The target was the HTH-type transcriptional repressor yvoA from Eubacteriales.

Target sequence: MIILDYQDRRPIYEQITEKFRTLIYQGALPAGSRLPSVRQLAMELSINPNTIQRAYMTLEQEGLIYPVKGKGNFVAETQQIQEKSKEDFRKEFLELVRRGINTGMTEEELMTLVQKGYEEEQR

Starting nanobody (VHH), numbered sequentially along the chain: EVQLVESGGGLVQPGRSLTLSCAASGFTVKEAWMGWYRQAPGKQRELVAAIFLVLIYIADSVKGRFTISRDNAKNSIYLQMNSLRPEDTALYYCAALVDLDSGKRYWGQGTQVTVSS

The two are predicted to dock like this:
Amino acid sequence: MIILDYQDRRPIYEQITEKFRTLIYQGALPAGSRLPSVRQLAMELSINPNTIQRAYMTLEQEGLIYPVKGKGNFVAETQQIQEKSKEDFRKEFLELVRRGINTGMTEEELMTLVQKGYEEEQR
Amino acid sequence: EVQLVESGGGLVQPGRSLTLSCAASGFTVKEAWMGWYRQAPGKQRELVAAIFLVLIYIADSVKGRFTISRDNAKNSIYLQMNSLRPEDTALYYCAALVDLDSGKRYWGQGTQVTVSS
């Protein structure tokens, strides 16, 4: 199951929190999206509702979701989520470039890989 | 191997309907995030509709006209497009997030929808 991996040693609530964080950062759950109710998701995953509640409270504390009384939990509208995701990507990408240089890859080879990546996404 | 194959695009007149299909292989659609994107000429690719567990997302620009559905037995998703307008003209892509740890989004080849008189 994409949300839960019982061979993962992390607590269940951390797995749920991380999976929703990823969906939100990637734009897979756009701003204004309504998350499942705690009860609904707990039934779907066959786990304790308190585990879902803890995951949602963590996402709220991080500013990724907000509650609306009587309506549920919704993905936050913030440009800062997009900016942080790009910043984190830049750091990781530059680290990969450094590793590539150390293994003997040329600038031309790395630029070709970037172009290939864009072509694969646009196909 | 993960594969997504779209079908159902075509040329239609304004006000008509189309149903797009996306057949998936290499994973189970029931447990994945699945979405429909579109890209019109000169514009950025935009998410139109998505389905994940019991969640359904529909973009505001098509709300009330488009719906998304999933058929677990056929391992497929569908985009029902009603009351089509010229501004819906685009290349429509099926997309999937199968393993969130990798963050890799898989894409189909796209199917063209053209809405013109």

All structures and binding effects described here were predicted by computation, and none was measured.

Round 1 made the substitution L55E in the binder's CDR2, where L55 had rested against target L29 and P36. Variant L55E behaved in the prediction as an improved binder and became the parent. E55 lay along target R34, L35 and P36 and formed a salt bridge with R34, the likely source of the gain. Elsewhere, binder E31 formed a backbone-to-backbone hydrogen bond with target I2, binder F52 reached target F20, and binder V54 left target P36.

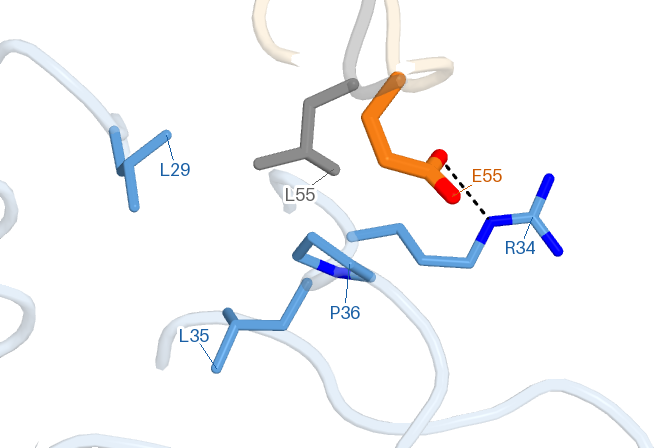
L55E is shown with the old side chain in gray, the new one in orange, and target L29, R34, L35 and P36 in blue. The close-ups each come from a single predicted structure, whose polar contacts are dashed; some don't hold up in repeat predictions, and the text doesn't count them.

Round 2 combined L53F in CDR2 with D99W in CDR3. In the parent, L53 touched target M1 and P36, while D99 only grazed target K19. The pair yielded a binder predicted to grip the target far less firmly than the parent, and was dropped. F53 met target P36, L41 and E44, and W99 lay against target K19 with a backbone hydrogen bond to it. The binder shifted, gaining contacts at target L23 and Q26, but its E31 and F52 lost their links to target I2 and its L100 left target K19. The added bulk may have forced this movement, though neither substitution could be blamed alone.

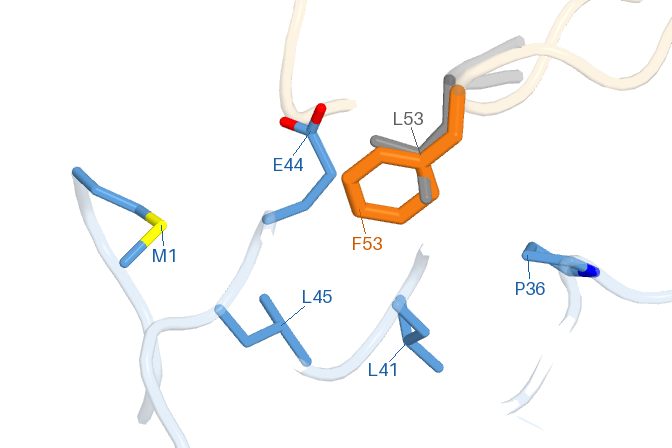
L53F is shown beside target M1, P36, L41, E44 and L45.

Round 3 tested L100Y in CDR3, where the leucine sat among target I2, K19, T22 and L23. Introducing L100Y sharply lowered predicted binding, and the parent was kept. Y100 contacted target M1, I2, K19 and L23, hydrogen-bonded to the M1 backbone, and used its own backbone to bond with T22. Binder L53 lost its contact with target M1. The large ring and its hydroxyl probably suited this mostly nonpolar patch less well than leucine, despite the new bonds.

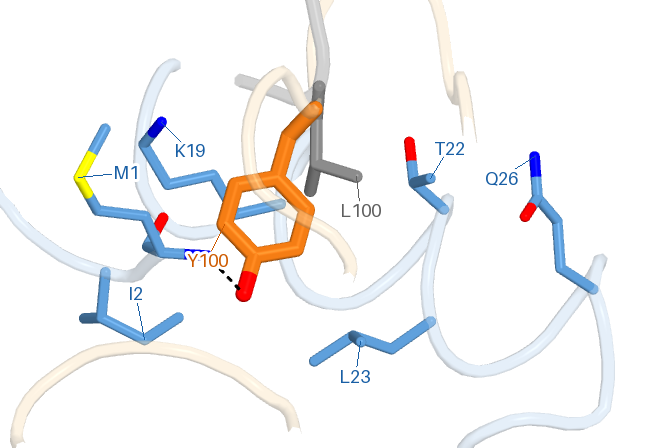
L100Y is shown among target M1, I2, K19, T22 and L23.

Round 4 paired V54S with E55Y in CDR2. V54 had touched target Q40, and E55 had run along target R34, L35 and P36, salt-bridged to R34. The double variant behaved as an improved binder in the model and became the parent. S54 kept target Q40 and added side-chain and backbone hydrogen bonds to target E44. Y55 covered target L29, S33, R34 and P36 and hydrogen-bonded to S33. Together these gains apparently outweighed losing the salt bridge, the bond from binder E31 to target I2, and the contact of binder L53 with target M1. The share owed to each substitution was not separated.

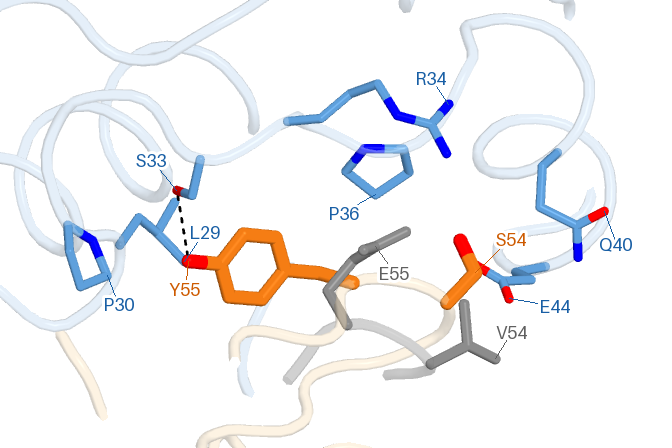
V54S and E55Y are shown with target L29, S33, R34, P36, Q40 and E44.

Round 5 joined W33M in CDR1 to Y55R. W33 had leaned on target L23 and A28 and hydrogen-bonded to the A28 backbone, while Y55 had covered target L29, S33, R34 and P36. The substitutions yielded a binder expected to hold the target much less firmly, and were discarded. No reliable binding arrangement emerged, so there were no new contacts to inspect. Methionine lacks the hydrogen-bond donor of tryptophan, and arginine might have been repelled by target R34, so either could have contributed.

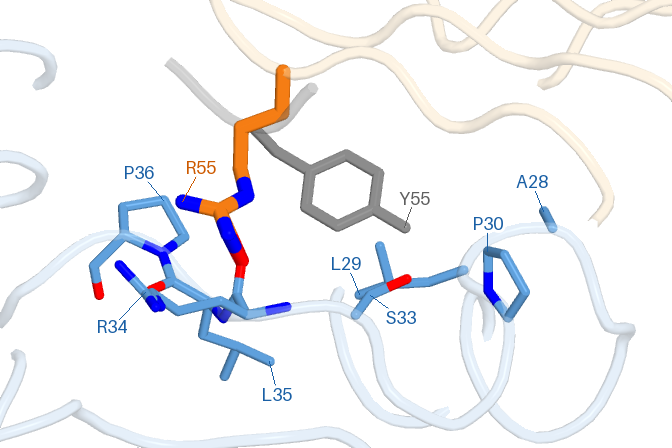
Y55R is shown near target L29, S33, R34, L35 and P36.

Round 6 combined A50M in CDR2 with L100H. A50 had scarcely reached target A28, whereas L100 had nestled against target I2, K19, T22 and L23. Introducing both greatly lowered computed binding, and the parent stood. M50 reached target L29, but H100 retained only target K19, and binder Y55 lost its hydrogen bond to target S33. Lost nonpolar packing at position 100 was a plausible cause, although crowding by the methionine could not be excluded.

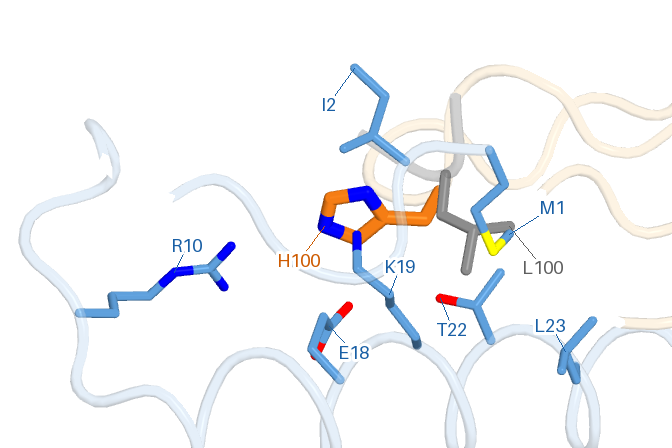
L100H is shown with target I2, K19, T22 and L23.

Round 7 made F52L in CDR2, replacing a ring that contacted target I2, I3 and L23. Variant F52L was modelled as an improved binder and became the parent. L52 touched only target I3, and binder W33 lost target L23, while binder E31 regained its backbone bond with target I2. The smaller side chain may have fitted more easily beside the target's N-terminus, but the contacts alone did not explain the gain.

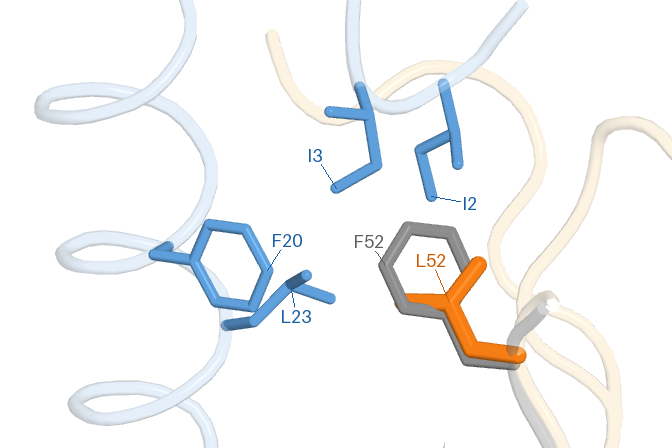
F52L is shown beside target I2, I3, F20 and L23.

Round 8 coupled the reversal L52F with R105Y in CDR3. L52 had touched target I3, and R105 had hydrogen-bonded to the backbone of target Q26. This yielded a binder with a weaker predicted grip than the parent, and it was set aside. Binder F52 contacted target I3 and L23, and binder W33 recovered L23, but Y105 only brushed target Q26, G27 and A28. The result agreed with the preference for leucine in round 7, though this round alone could not separate that from the lost hydrogen bond.

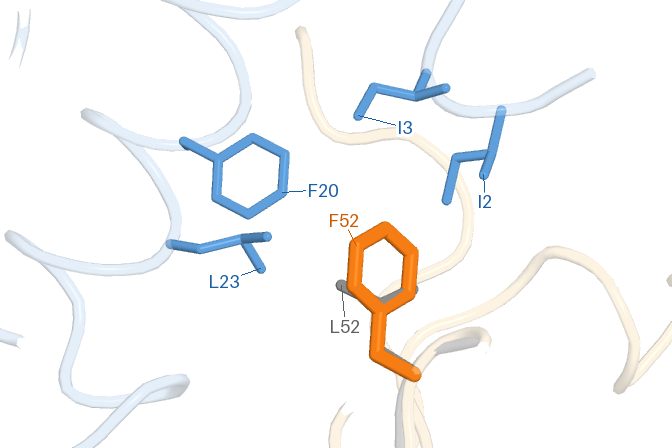
L52F is shown beside target I2, I3, F20 and L23.

Round 9 tried L100Y on the parent that now carried S54, Y55 and L52. L100 still sat among target I2, K19, T22 and L23. Introducing the tyrosine lowered predicted binding, so leucine stayed. Y100 kept target I2, K19 and L23 but not T22. Binder W33, L53 and W107 gained contacts with target L23, E44 and E121, respectively. However, binder D101 lost its salt bridge to target K19 and binder E31 its bond to target I2, suggesting that the ring fitted only at its neighbours' expense.

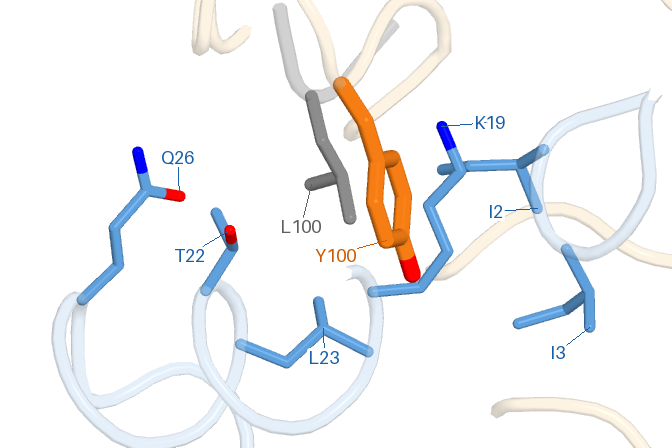
L100Y is shown among target I2, I3, K19, T22 and L23.

Round 10 tested S54H, replacing the serine that touched target Q40 and hydrogen-bonded to target E44. Variant S54H behaved in the prediction as a severely compromised binder and was dropped. H54 lay against E44 and still bonded to it, but the backbone bond and the Q40 contact were gone. Binder E31 also lost its packing with target M1, as did binder Y55 with target S33. The ring was probably too large to sit where serine had.

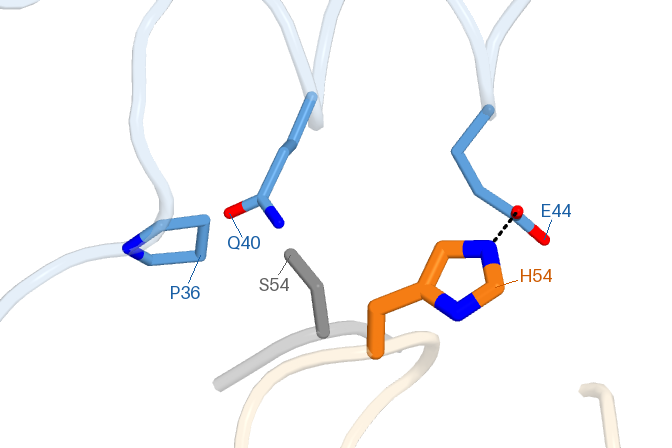
S54H is shown with target P36, Q40 and E44.

Round 11 made L100V, shortening the side chain that lay against target I2, K19, T22 and L23. L100V yielded a binder computed to grip about as firmly as the parent, which was retained. V100 touched the same target residues. The patch therefore seemed to accept a branched aliphatic side chain of either length.

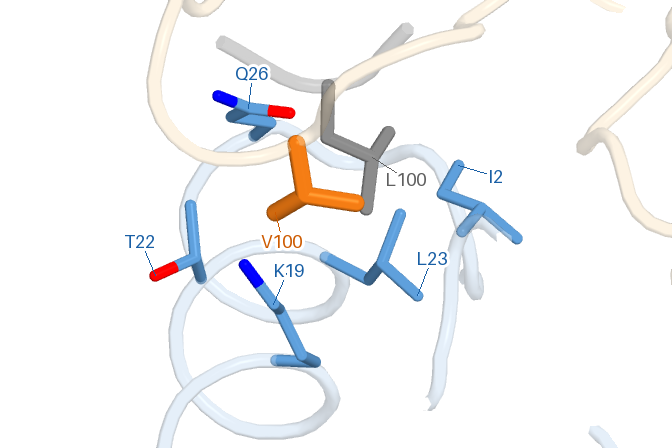
L100V is shown among target I2, K19, T22, L23 and Q26.

Round 12 paired S54P with R105W. S54 had touched target Q40 and bonded to target E44, and R105 had bonded to the backbone of target Q26. Introducing the pair lowered modelled binding, and neither was carried forward. P54 contacted target P36, Q40, L41 and E44, and W105 rested on Q26, but neither formed a hydrogen bond. Binder W33, L52 and Y57 picked up target L23, I2 and S33, respectively. The wider packing apparently did not repay the missing bonds, although the cost could not be assigned to one position.

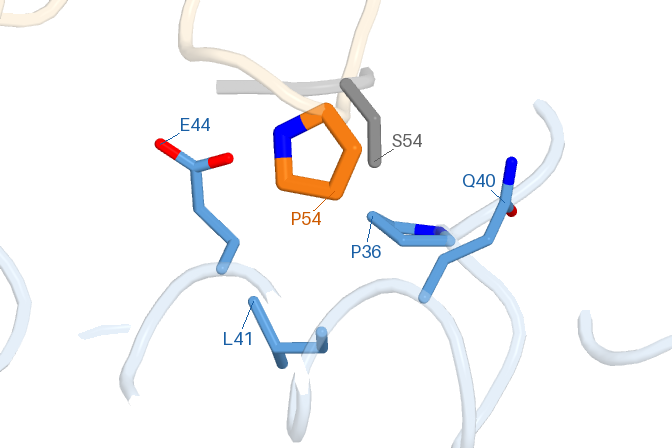
S54P is shown with target P36, Q40, L41 and E44.

Round 13 tested S54Y, again at the serine that engaged target Q40 and E44. Variant S54Y behaved as a heavily compromised binder in the model, and the parent was kept. Y54 lay on E44 without hydrogen bonds and lost Q40, while binder Y55 lost its packing with target S33. As with histidine, a ring here seemed to disturb both its own site and the adjacent tyrosine.

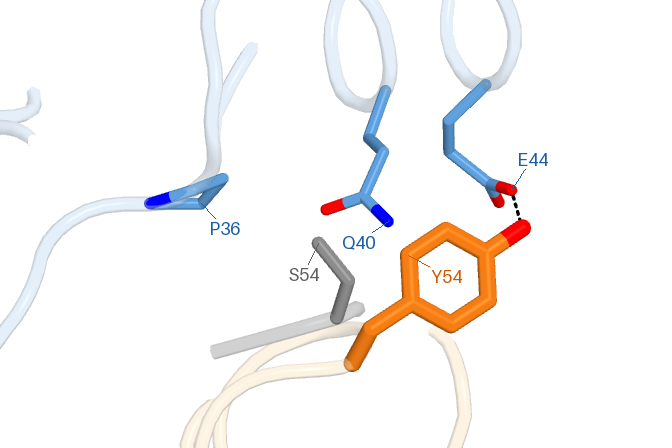
S54Y is shown with target P36, Q40 and E44.

Round 14 made L97D in CDR3, where the leucine had only light contact with target I2, L23, Q26 and A28. L97D yielded a binder predicted to hold on far less firmly, and was discarded. D97 remained at the fringe of target L23, Q26 and A28. Binder E31 and L100 lost their links to target I2, and binder L52 left target I3, although new contacts included a salt bridge from binder D101 to target R10. A charge beside this nonpolar surface was probably costly to strip of water, and the leucine may also have supported the surrounding loops.

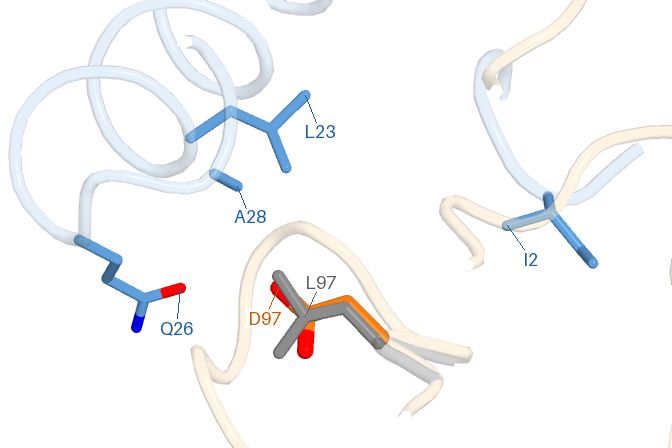
L97D is shown near target I2, L23, Q26 and A28.

Round 15 tested R105Y alone, replacing the arginine bonded to the backbone of target Q26. Introducing R105Y left predicted binding essentially intact, and the parent stayed unchanged. Y105 also bonded to that backbone, and the backbone of binder G103 gained a hydrogen bond to Q26. The positive charge thus appeared dispensable, which pointed to L52F as the likelier cause of the decline in round 8.

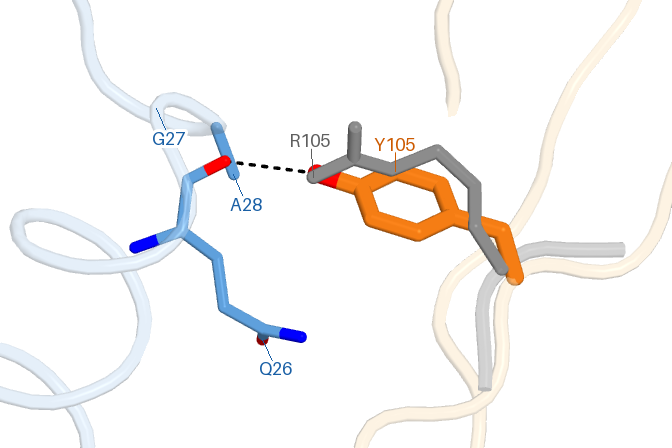
R105Y is shown beside target Q26, G27 and A28.

Round 16 combined W33F with L53R. W33 had rested on target A28 and bonded to its backbone, while L53 had only skimmed target I3, L41, E44 and L45. The double variant was computed to be a severely compromised binder and was dropped. It could not be placed reliably on the target, leaving the cause uncertain. Phenylalanine could not have supplied the tryptophan's hydrogen bond, and arginine would have brought charge into partly nonpolar surroundings.

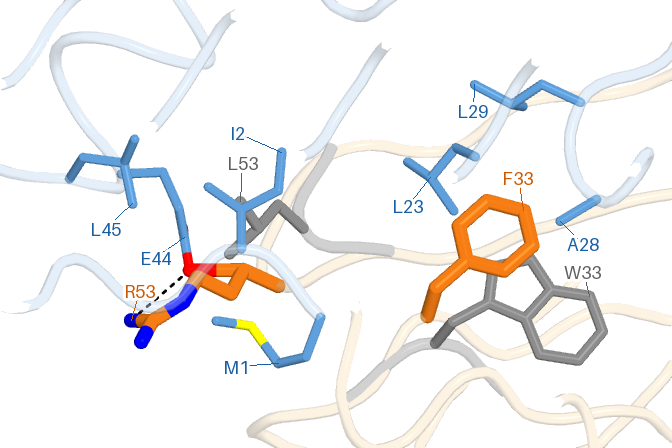
W33F and L53R are shown with target M1, I2, L23, A28, E44 and L45.

Round 17 made A32M in CDR1, where the alanine just reached target I2. A32M yielded a binder expected to grip about as firmly as the parent, and was not adopted. M32 made fuller contact with I2, but that extra packing seemed to add little.

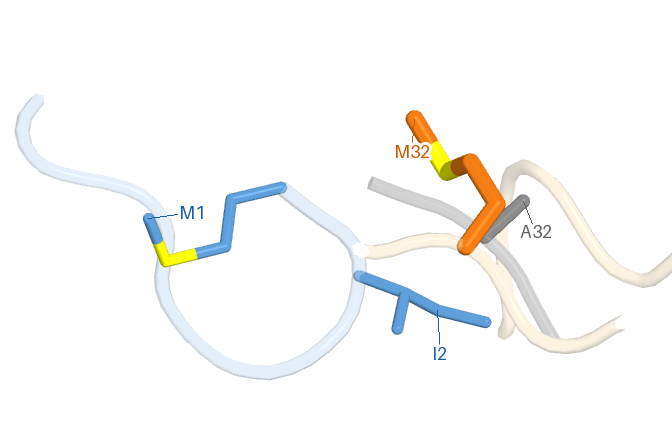
A32M is shown beside target M1 and I2.

The best design overall was the parent established in round 7, which differed from the start by F52L, V54S and L55Y. Its predicted binding was far better than that of the start, and its interface was modelled with confidence.

Final sequence: EVQLVESGGGLVQPGRSLTLSCAASGFTVKEAWMGWYRQAPGKQRELVAAILLSYIYIADSVKGRFTISRDNAKNSIYLQMNSLRPEDTALYYCAALVDLDSGKRYWGQGTQVTVSS

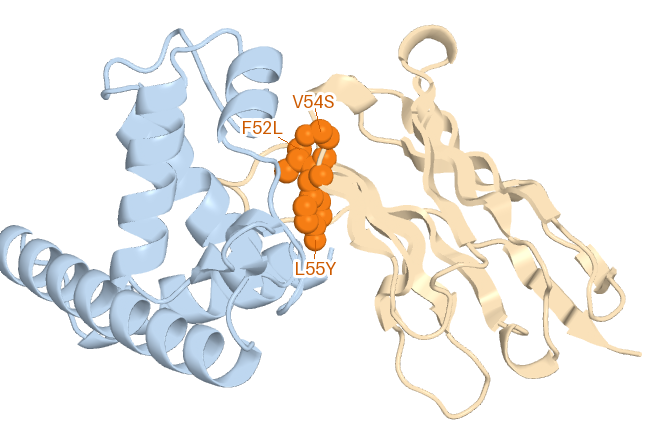
The final complex is shown with the target in pale blue, the binder in pale orange, and the side chains that differ from the start as orange spheres.

Taken together, the predictions favored a CDR2 with leucine rather than phenylalanine at 52, against target I3. They also favored the pairing of a small hydrogen-bonding serine at 54, facing target Q40 and E44, with a tyrosine at 55 spread over target L29, S33, R34 and P36. In CDR3 they favored leucine or valine at 100, on target I2, K19, T22 and L23, and accepted either arginine or tyrosine at 105 as a donor to the target Q26 backbone. The best design also kept binder W33 on target A28, binder E31 on target M1 and I2, binder D101 paired with target K19, and binder L47 and Y57 on target P30, though none of these was varied alone.

The predictions disfavored bulky rings at binder positions 54 and 100 and a negative charge at 97. Replacing binder W33 or enlarging binder L53 also looked risky, although those changes came only in pairs. Extra contacts were no guarantee of stronger predicted binding, which tended to favor side chains that matched their site in size and polarity.